# Fitting a nanobody to archaeal ribosomal protein uL23

A phenylalanine juts from a helix lined with glutamates on the target, the archaeal large ribosomal subunit protein uL23. That helix, the loop leading into it and the end of the chain make up most of the site for the nanobody variants ranked here.

Target sequence: MKVEEANKIILNPFITEKTFELVEAQKKICFIVDKTAKKPEIKEAIKVLYNQNVIDVNTARTIYGKKAFAQFKTVDDARDLASKLGVL

Starting nanobody: QWQLVESGGGLVQAGGSLRLSCTASGFAVSDFIMGWYRQTAGNEREWVAFITPRGRIIYADSVKGRFTISRDNAKNTVYLQMNSLKPEDTAVYYCAAIEFDEGRVYKYWGQGTPVTVSS

Predicted structure:
């Protein structure tokens, strides 16, 4: 997957008090993703954009778009990316 | 108008302690995630510690066990107690209030208070 394709899949972090707390509590970051994106594509896009391995993805449709909750292997991985994205 | 005013920075020897204060006006510190960040020359601001409205506290690994964040709602003030200071803790320290709206984060910053730790 090329960077241009990954940027069309991962649109922006979705930041609320709850998703802020998920970083430490569950090693998760919430993104708004393309509405047609599938879990394997979301995982690959995060690897391409941020060089991070996502171990699990859960998605949900919302009024803000399609949310993807990406779980990372360690809390340090999640914290590092969250800081770079302005979540933290 | 929201305002944050940091104080308590200065020059201290390695191994020493400082207590930073951040007094808010225009909002209650208990209603927001409040945080401390620090910035060294040529680098982005990095987070140090957060306290949530519910009282959950999060520390950066580099300061865990040495720094303590706390909140005094009656004084509308957040503190950072910094113990066992090291030269690498030298930075400008910023207080922040974190607001969330429609999936976006807004950070409101104080002016910063410089901390220098000499060896």
């Amino acid at each position: 997957m090329k960077v241009e394709e990954a940027n069309k899949i991962i649109l922006n972090p979705f930041i609320t008090e709850k998703t802020f707390e998920l970083v430490e509590a569950q090693k998760k970051i919430c993104f708004i993703v393309d509405k047609t994106a599938k879990k394997p594509e979301i995982k690959e896009a995060i690897k391409v954009l941020y060089n991070q391995n996502v171990i699990d993805v859960n998605t949900a449709r919302t009024i803000y778009g399609k949310k993807a909750f990406a779980q990372f292997k360690t809390v340090d991985d999640a914290r590092d990316l969250a800081s770079k994205l302005g979540v933290l | 108008q929201w305002q944050l005013v940091e104080s308590g920075g200065g020059l201290v020897q390695a191994g020493g302690s400082l207590r930073l204060s951040c007094t808010a006006s225009g909002f209650a510190v208990s209603d927001f995630i409040m945080g401390w960040y620090r910035q060294t020359a040529g680098n982005e601001r990095e987070w140090v510690a957060f306290i949530t409205p519910r009282g959950r506290i999060i520390y950066a690994d580099s300061v865990k066990g040495r720094f303590t964040i706390s909140r005094d709602n009656a004084k509308n003030t957040v503190y950072l107690q910094m113990n066992s200071l090291k030269p690498e803790d030298t930075a400008v320290y910023y207080c922040a209030a974190i607001e969330f709206d429609e999936g976006r984060v807004y950070k409101y910053w104080g002016q910063g208070t410089p901390v220098t730790v000499s060896s």

Every structure here is predicted, and every verdict on binding comes from scoring those models, with nothing measured. Numbering runs sequentially along each chain, not by an antibody scheme, and residues are the binder's unless marked as the target's. Each step mutates the parent sequence, meaning the best design so far, and is compared with it.

## The binder loops over the helix

Phe100 in CDR3 rests against target Ile15, Thr16, Glu17 and Phe20. What does mutating phenylalanine 100 to tyrosine do? The variant scores below the parent sequence. It has no reliable modelled pose, so we can only suppose that the added hydroxyl is awkward to accommodate.

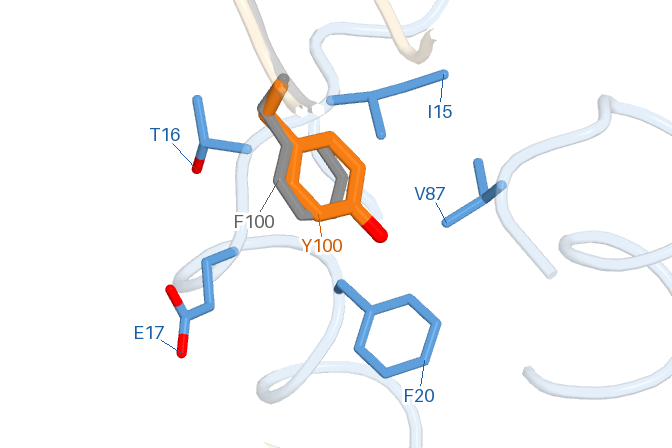
Phenylalanine 100 to tyrosine, with the old side chain gray, the new one orange, and target Ile15, Thr16, Glu17, Phe20 and Val87 blue. Throughout, dashed lines are the polar contacts of just the one model drawn; the text counts only contacts that most of the models share.

In CDR1, Ile33 touches target Glu17 and Phe20. How does isoleucine 33 to valine fare? It outperforms the parent in silico and is carried forward. Val33 keeps only the contact with target Phe20, while Thr52 gains a hydrogen bond to target Glu21. Removing one carbon may let neighboring CDR2 settle against the helix.

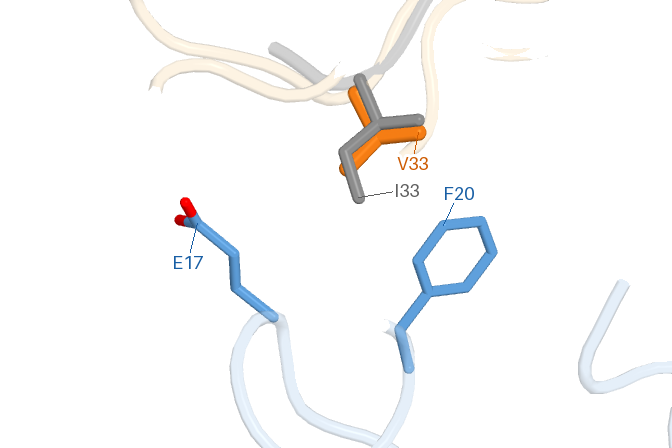
Isoleucine 33 to valine, beside target Glu17 and Phe20.

In CDR2, Arg54 forms a salt bridge with target Glu21, and Ile58 lies against target Glu24. What if arginine 54 to serine is paired with isoleucine 58 to arginine? The pair is expected to hurt. Ser54 finds no lasting partner, Arg58 only grazes target Glu24 and Ala25, and Thr52 loses its hydrogen bond. New packing elsewhere apparently fails to compensate, though neither mutation can be singled out.

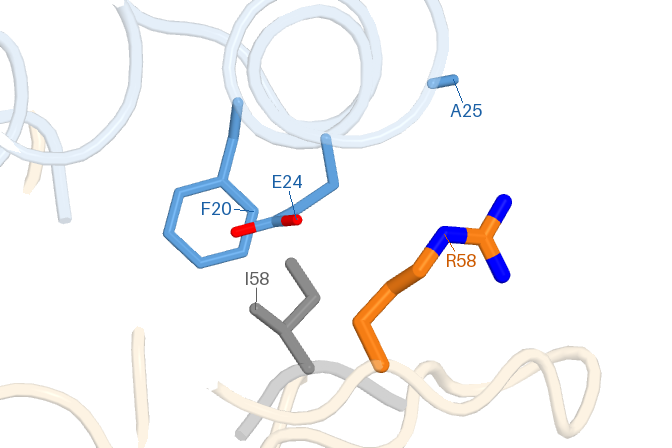
Isoleucine 58 to arginine, near target Phe20, Glu24 and Ala25.

What about isoleucine 58 to threonine with phenylalanine 100 to arginine, which alters both the contact with target Glu24 and the ring at the start of the helix? This variant scores far below the parent and cannot be placed with confidence. Trading two hydrophobic side chains for polar ones plausibly costs packing.

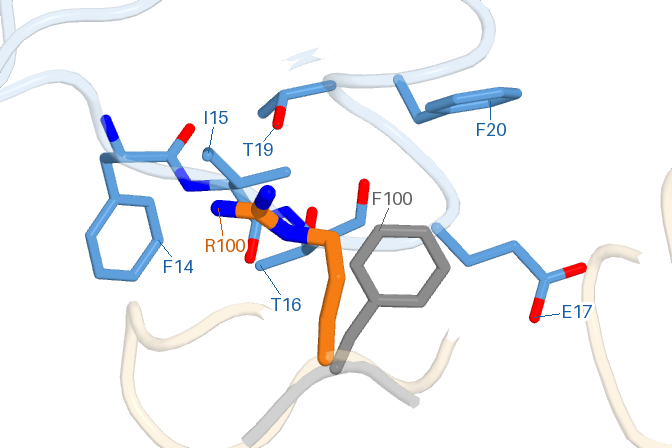
Phenylalanine 100 to arginine, laid onto the parent's pose near target Ile15, Thr16, Glu17 and Phe20.

Val33 sits against target Phe20, while Arg104 in CDR3 just brushes target Ile15. Where do valine 33 to leucine and arginine 104 to alanine leave the design? It is expected to be a weaker binder. Both new residues keep those contacts, but the bond from Thr52 to target Glu21 disappears. Leucine's bulk may be responsible, although this step does not separate the mutations.

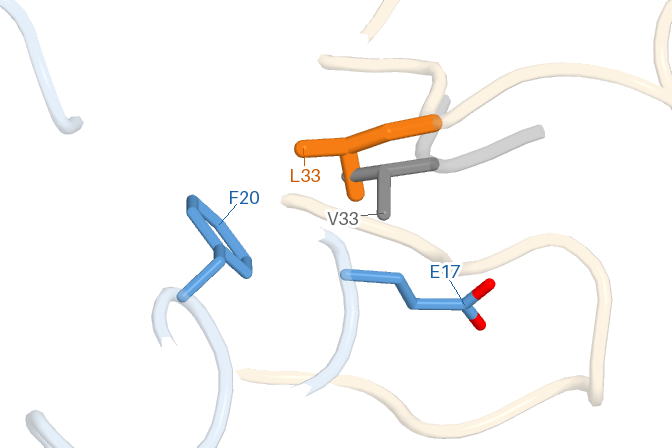
Valine 33 to leucine, with target Glu17 and Phe20.

## CDR3 and the surface beneath it

Glu102 leans on Tyr64 in a target loop. What comes of changing glutamate 102 to isoleucine? The mutation underperforms in silico. Ile102 leans on the same tyrosine, so the contacts leave the drop unexplained.

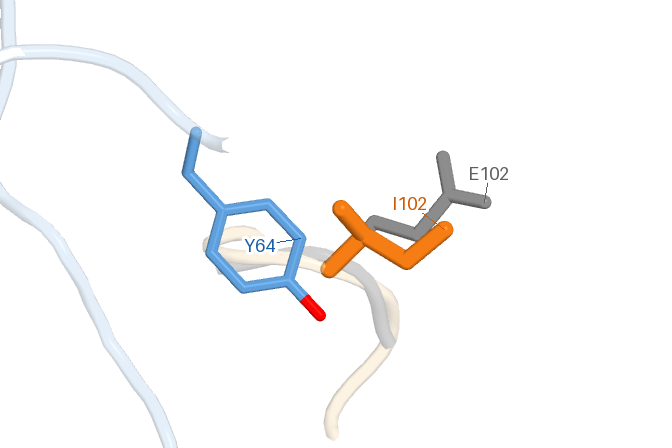
Glutamate 102 to isoleucine, next to target Tyr64.

Further along, Lys107 hydrogen-bonds to the backbone of the target's last residue, Leu88. What happens when lysine 107 to arginine accompanies glutamate 102 to glycine, which removes the side chain lying on target Tyr64? The combination scores above the parent sequence and replaces it. Arg107 bonds to the backbone of target Gly86 as well as Leu88, Gly102 skims target Phe14 and Tyr64, and framework Tyr37 loses touch with target Leu88. Arginine's broad guanidinium group can span neighboring backbone oxygens, a plausible benefit, but the glycine may also contribute.

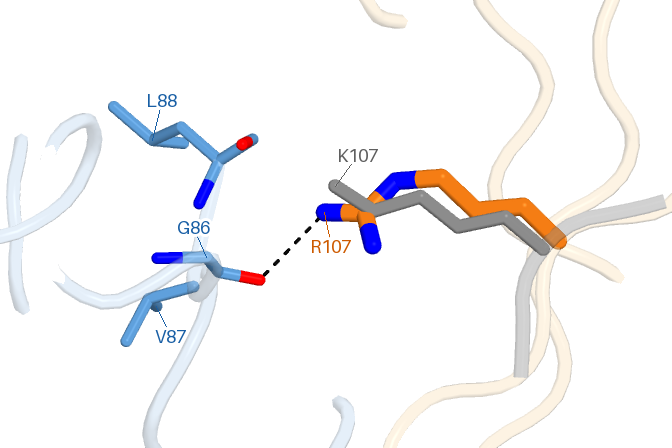
Lysine 107 to arginine, with target Gly86, Val87 and Leu88.

Phe100 and Val105 both press on target Ile15. How does the design respond to phenylalanine 100 to tryptophan plus valine 105 to tyrosine? It is expected to be a much weaker binder. No dependable pose emerges, perhaps because two enlarged side chains crowd the same stretch of target.

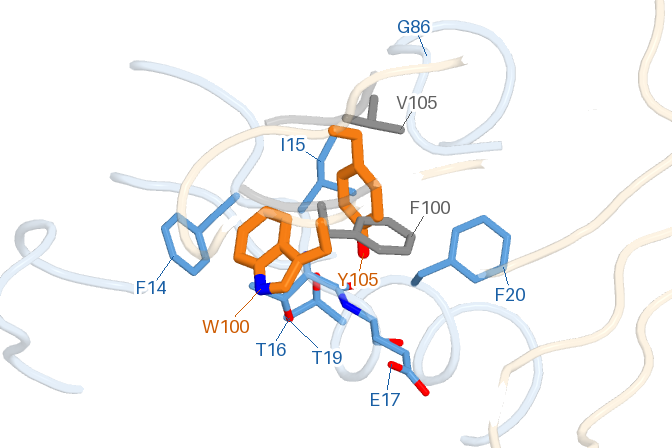
Phenylalanine 100 to tryptophan and valine 105 to tyrosine, overlaid on the parent's pose near target Ile15, Glu17, Phe20 and Gly86.

And phenylalanine 100 to glutamine alone, putting an amide where the ring meets target Ile15 through Glu17 and Phe20? The variant falls far below the parent in score. Its placement is uncertain, but a flexible polar chain is probably a poor substitute for a flat hydrophobic face.

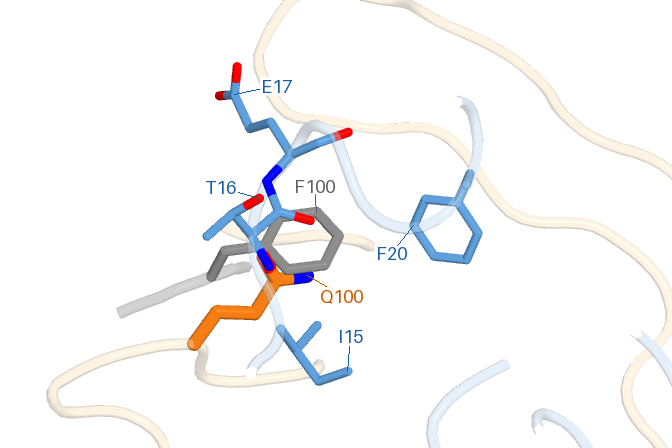
Phenylalanine 100 to glutamine, among target Ile15, Thr16, Glu17 and Phe20.

Ile98 makes no consistent contact with the target. What follows from isoleucine 98 to leucine? This mutation is expected to help greatly, and it joins the parent sequence. Leu98 reaches target Phe20, Arg104 gains a backbone-to-backbone hydrogen bond with target Ile15, and Arg107 adds a bond to the backbone of target Val87. Leucine is the same size as isoleucine but branches further from the main chain, which seems to bring it to the ring and seat CDR3 more snugly.

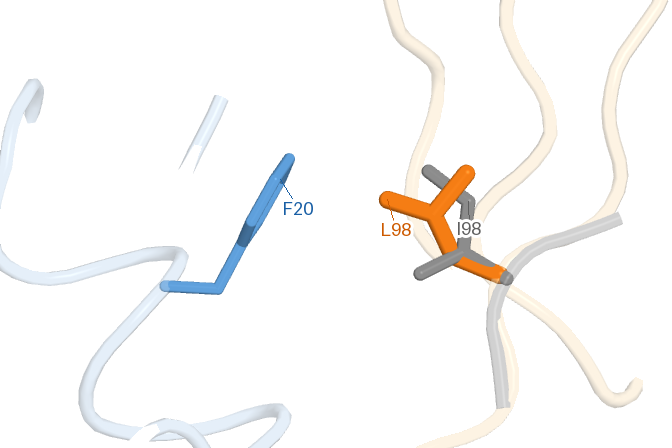
Isoleucine 98 to leucine, beside target Phe20.

## Around the start of the helix

Pro53 rests on target Glu17, and Arg104 now pairs its backbone with that of target Ile15. What is the effect of proline 53 to threonine with arginine 104 to leucine? The variant scores about level with the parent, which is retained. Thr53 hydrogen-bonds to target Glu17 through backbone and side chain, and Val33 also touches that glutamate, but Leu104 loses the backbone pairing. Gain and loss may cancel.

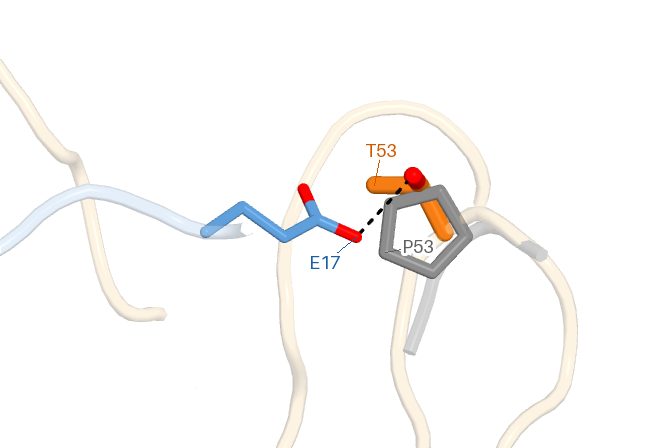
Proline 53 to threonine, with target Glu17.

Phe50 touches target Phe20 and Leu88, while Thr52 both packs against and hydrogen-bonds to target Glu21. How do phenylalanine 50 to valine and threonine 52 to serine perform together? They underperform by a wide margin in silico. Val50 still meets target Phe20 but not Leu88, and Ser52 scarcely reaches target Glu21. The smaller side chains probably leave gaps, with each one's share of the loss unknown.

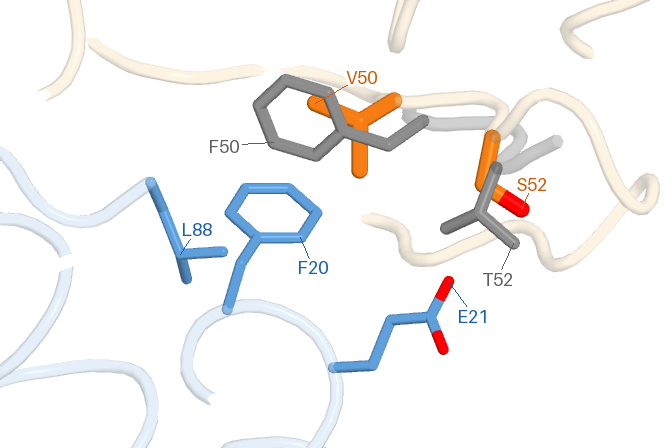
Phenylalanine 50 to valine and threonine 52 to serine, facing target Phe20, Glu21 and Leu88.

Arg104 holds target Ile15 through its main chain. What does reversing its charge, arginine 104 to aspartate, do? It is expected to hurt. The backbone bond survives, so the contacts offer no explanation. One possibility is that extra negative charge is unwelcome near a glutamate-rich helix.

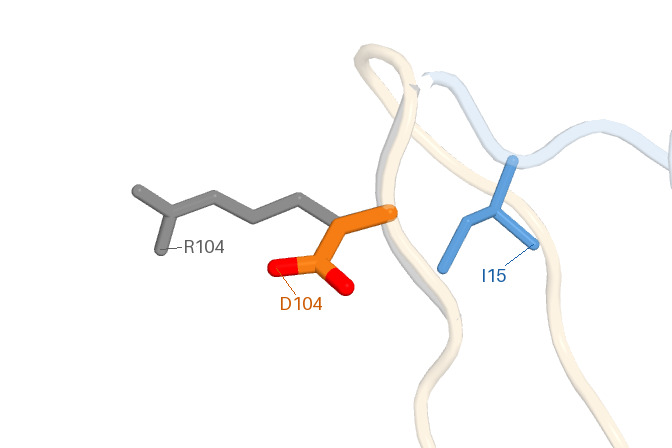
Arginine 104 to aspartate, alongside target Ile15.

Back in CDR1, Val33 abuts target Phe20. How does valine 33 to tyrosine compare? It scores far below the parent. Tyr33 contacts target Glu17 and Phe20 and hydrogen-bonds to target Glu21, yet Thr52 loses its hold on that same Glu21 and Pro53 parts from target Glu17. The large ring seems to win its contacts by displacing CDR2, a reason always to check a mutation's neighbors.

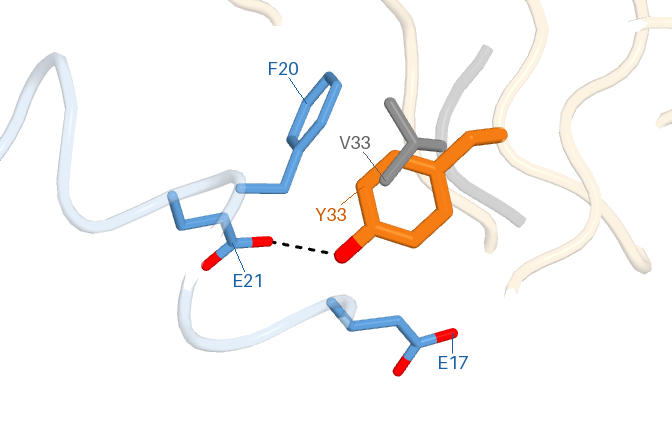
Valine 33 to tyrosine, with target Glu17, Phe20 and Glu21.

## The target's tail and the helix face

Arg107 donates hydrogen bonds to the backbone of target Gly86, Val87 and Leu88. What does arginine 107 to phenylalanine bring to these nonpolar residues? A much weaker binder is expected. Phe107 makes only glancing contact, and its ring cannot donate those bonds. What the tail offers this position appears to be backbone oxygens, whatever its side chains suggest.

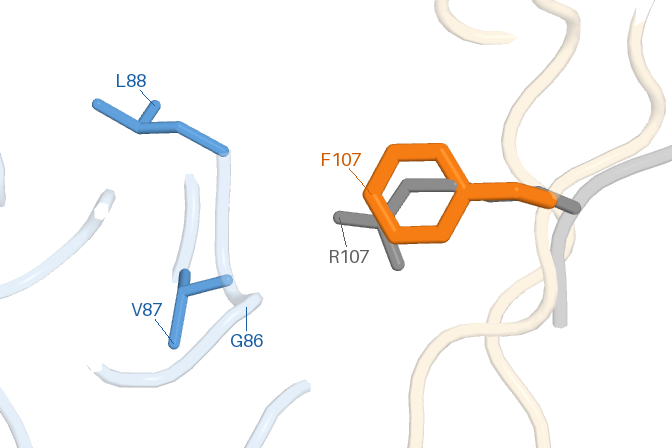
Arginine 107 to phenylalanine, by target Gly86, Val87 and Leu88.

What if the contact with target Phe20 is varied by mutating valine 33 to glutamine? The change is expected to hurt badly. Gln33 still touches the ring, but Thr52 no longer bonds to target Glu21. That bond is also absent with isoleucine, leucine and tyrosine at position 33, suggesting that side chains larger than valine disturb the fit.

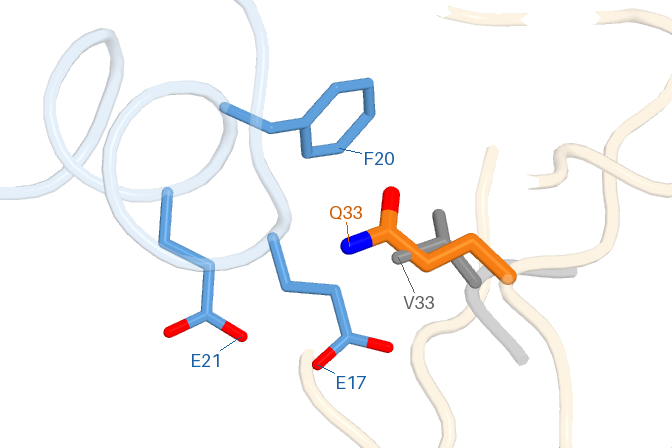
Valine 33 to glutamine, near target Glu17, Phe20 and Glu21.

With Phe100 covering the start of the target helix and Arg107 bonded to the tail, where does phenylalanine 100 to leucine plus arginine 107 to isoleucine rank? It scores far below the parent and yields no trustworthy pose. The loss of the aromatic face, of the hydrogen-bond donors or of both could be the cause.

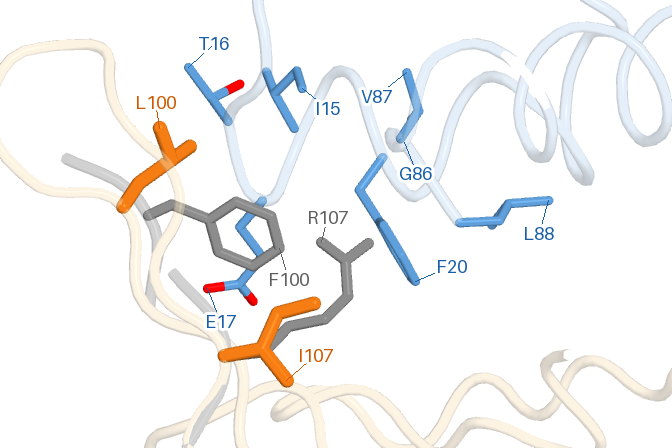
Phenylalanine 100 to leucine and arginine 107 to isoleucine, set on the parent's pose with target Ile15 through Glu17, Phe20 and Gly86 through Leu88.

Phe100 still contacts target Ile15, Thr16, Glu17 and Phe20, now with Leu98 nearby. How does phenylalanine 100 to tyrosine do in this setting? It again underperforms in silico. Tyr100 keeps target Ile15 through Glu17, but both it and Leu98 lose target Phe20. Thr52's hydrogen bond and Arg56's contact with target Glu21 also go, while Val33 picks up target Glu17. Making room for the hydroxyl may shift the binder on the helix.

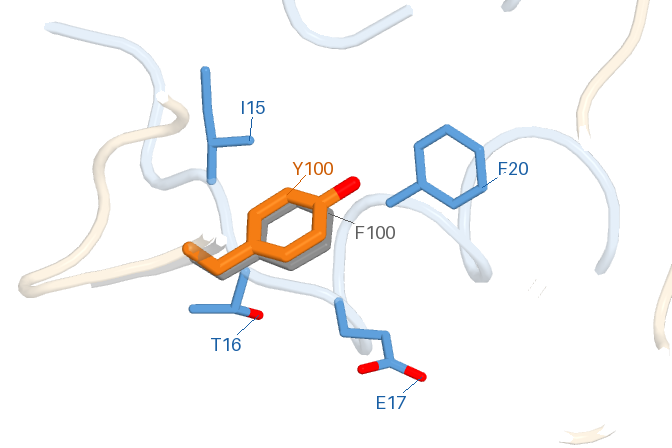
Phenylalanine 100 to tyrosine, against target Ile15, Thr16, Glu17 and Phe20.

Thr52 lies against target Glu21 and hydrogen-bonds to it. What results from threonine 52 to tyrosine? The variant is expected to be a weaker binder than the parent. Tyr52 touches target Phe20 and Glu21 without the hydrogen bond, Arg56 gains a salt bridge to that glutamate, and Val33 meets target Glu17. Threonine's compact fit and well-placed hydroxyl seem to be worth more than these additions.

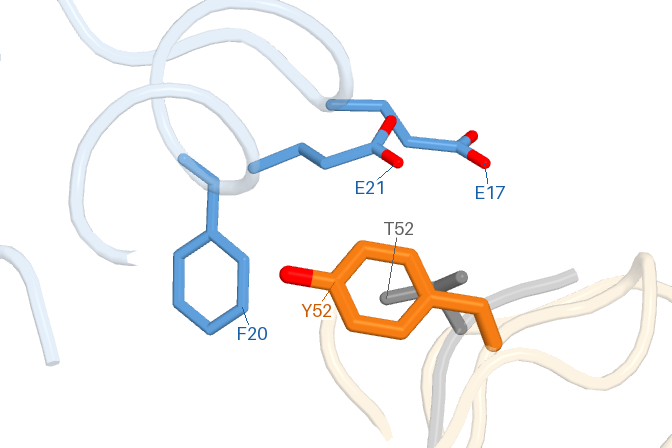
Threonine 52 to tyrosine, with target Glu17, Phe20 and Glu21.

## The interface as a whole

The best design carries isoleucine 33 to valine, isoleucine 98 to leucine, glutamate 102 to glycine and lysine 107 to arginine. It scores far above the start, and its interface is predicted with confidence.

Final sequence: QWQLVESGGGLVQAGGSLRLSCTASGFAVSDFVMGWYRQTAGNEREWVAFITPRGRIIYADSVKGRFTISRDNAKNTVYLQMNSLKPEDTAVYYCAALEFDGGRVYRYWGQGTPVTVSS

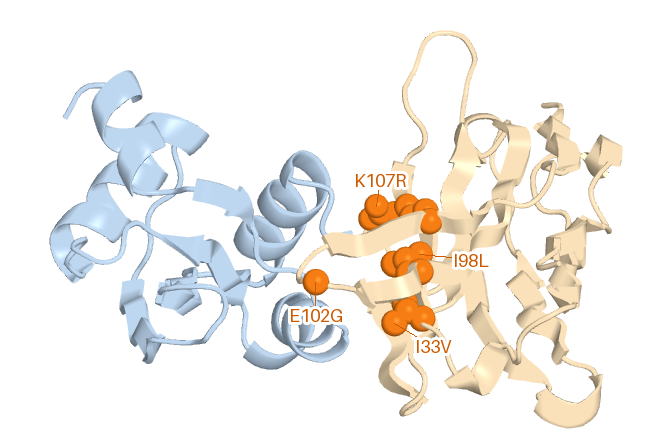
The final complex, with the target pale blue, the binder pale orange and the side chains that differ from the start as orange spheres.

The predictions favor a closely fitted hydrophobic cluster around target Phe20: a small valine at 33, leucine at 98, and phenylalanines at 50 and 100. Every variant that replaces Phe100 scores lower, even with tyrosine, whereas the case for Phe50 rests on a paired mutation.

Around that cluster, the favored models place hydrogen bonds from Thr52 to target Glu21, between the backbones of Gly103 and Arg104 and that of target Ile15, and from Arg107 to the backbone of the target's tail. Framework Trp47 lies on target Arg79 and Leu88, and Asp61 forms a salt bridge with that arginine, though no step tests either.

The predictions argue against anything larger than valine at 33, tyrosine at 52, isoleucine at 102, aspartate at 104 and hydrophobic side chains at 107. Above all, they favor side chains that enclose target Phe20 while leaving the neighboring hydrogen bonds in place.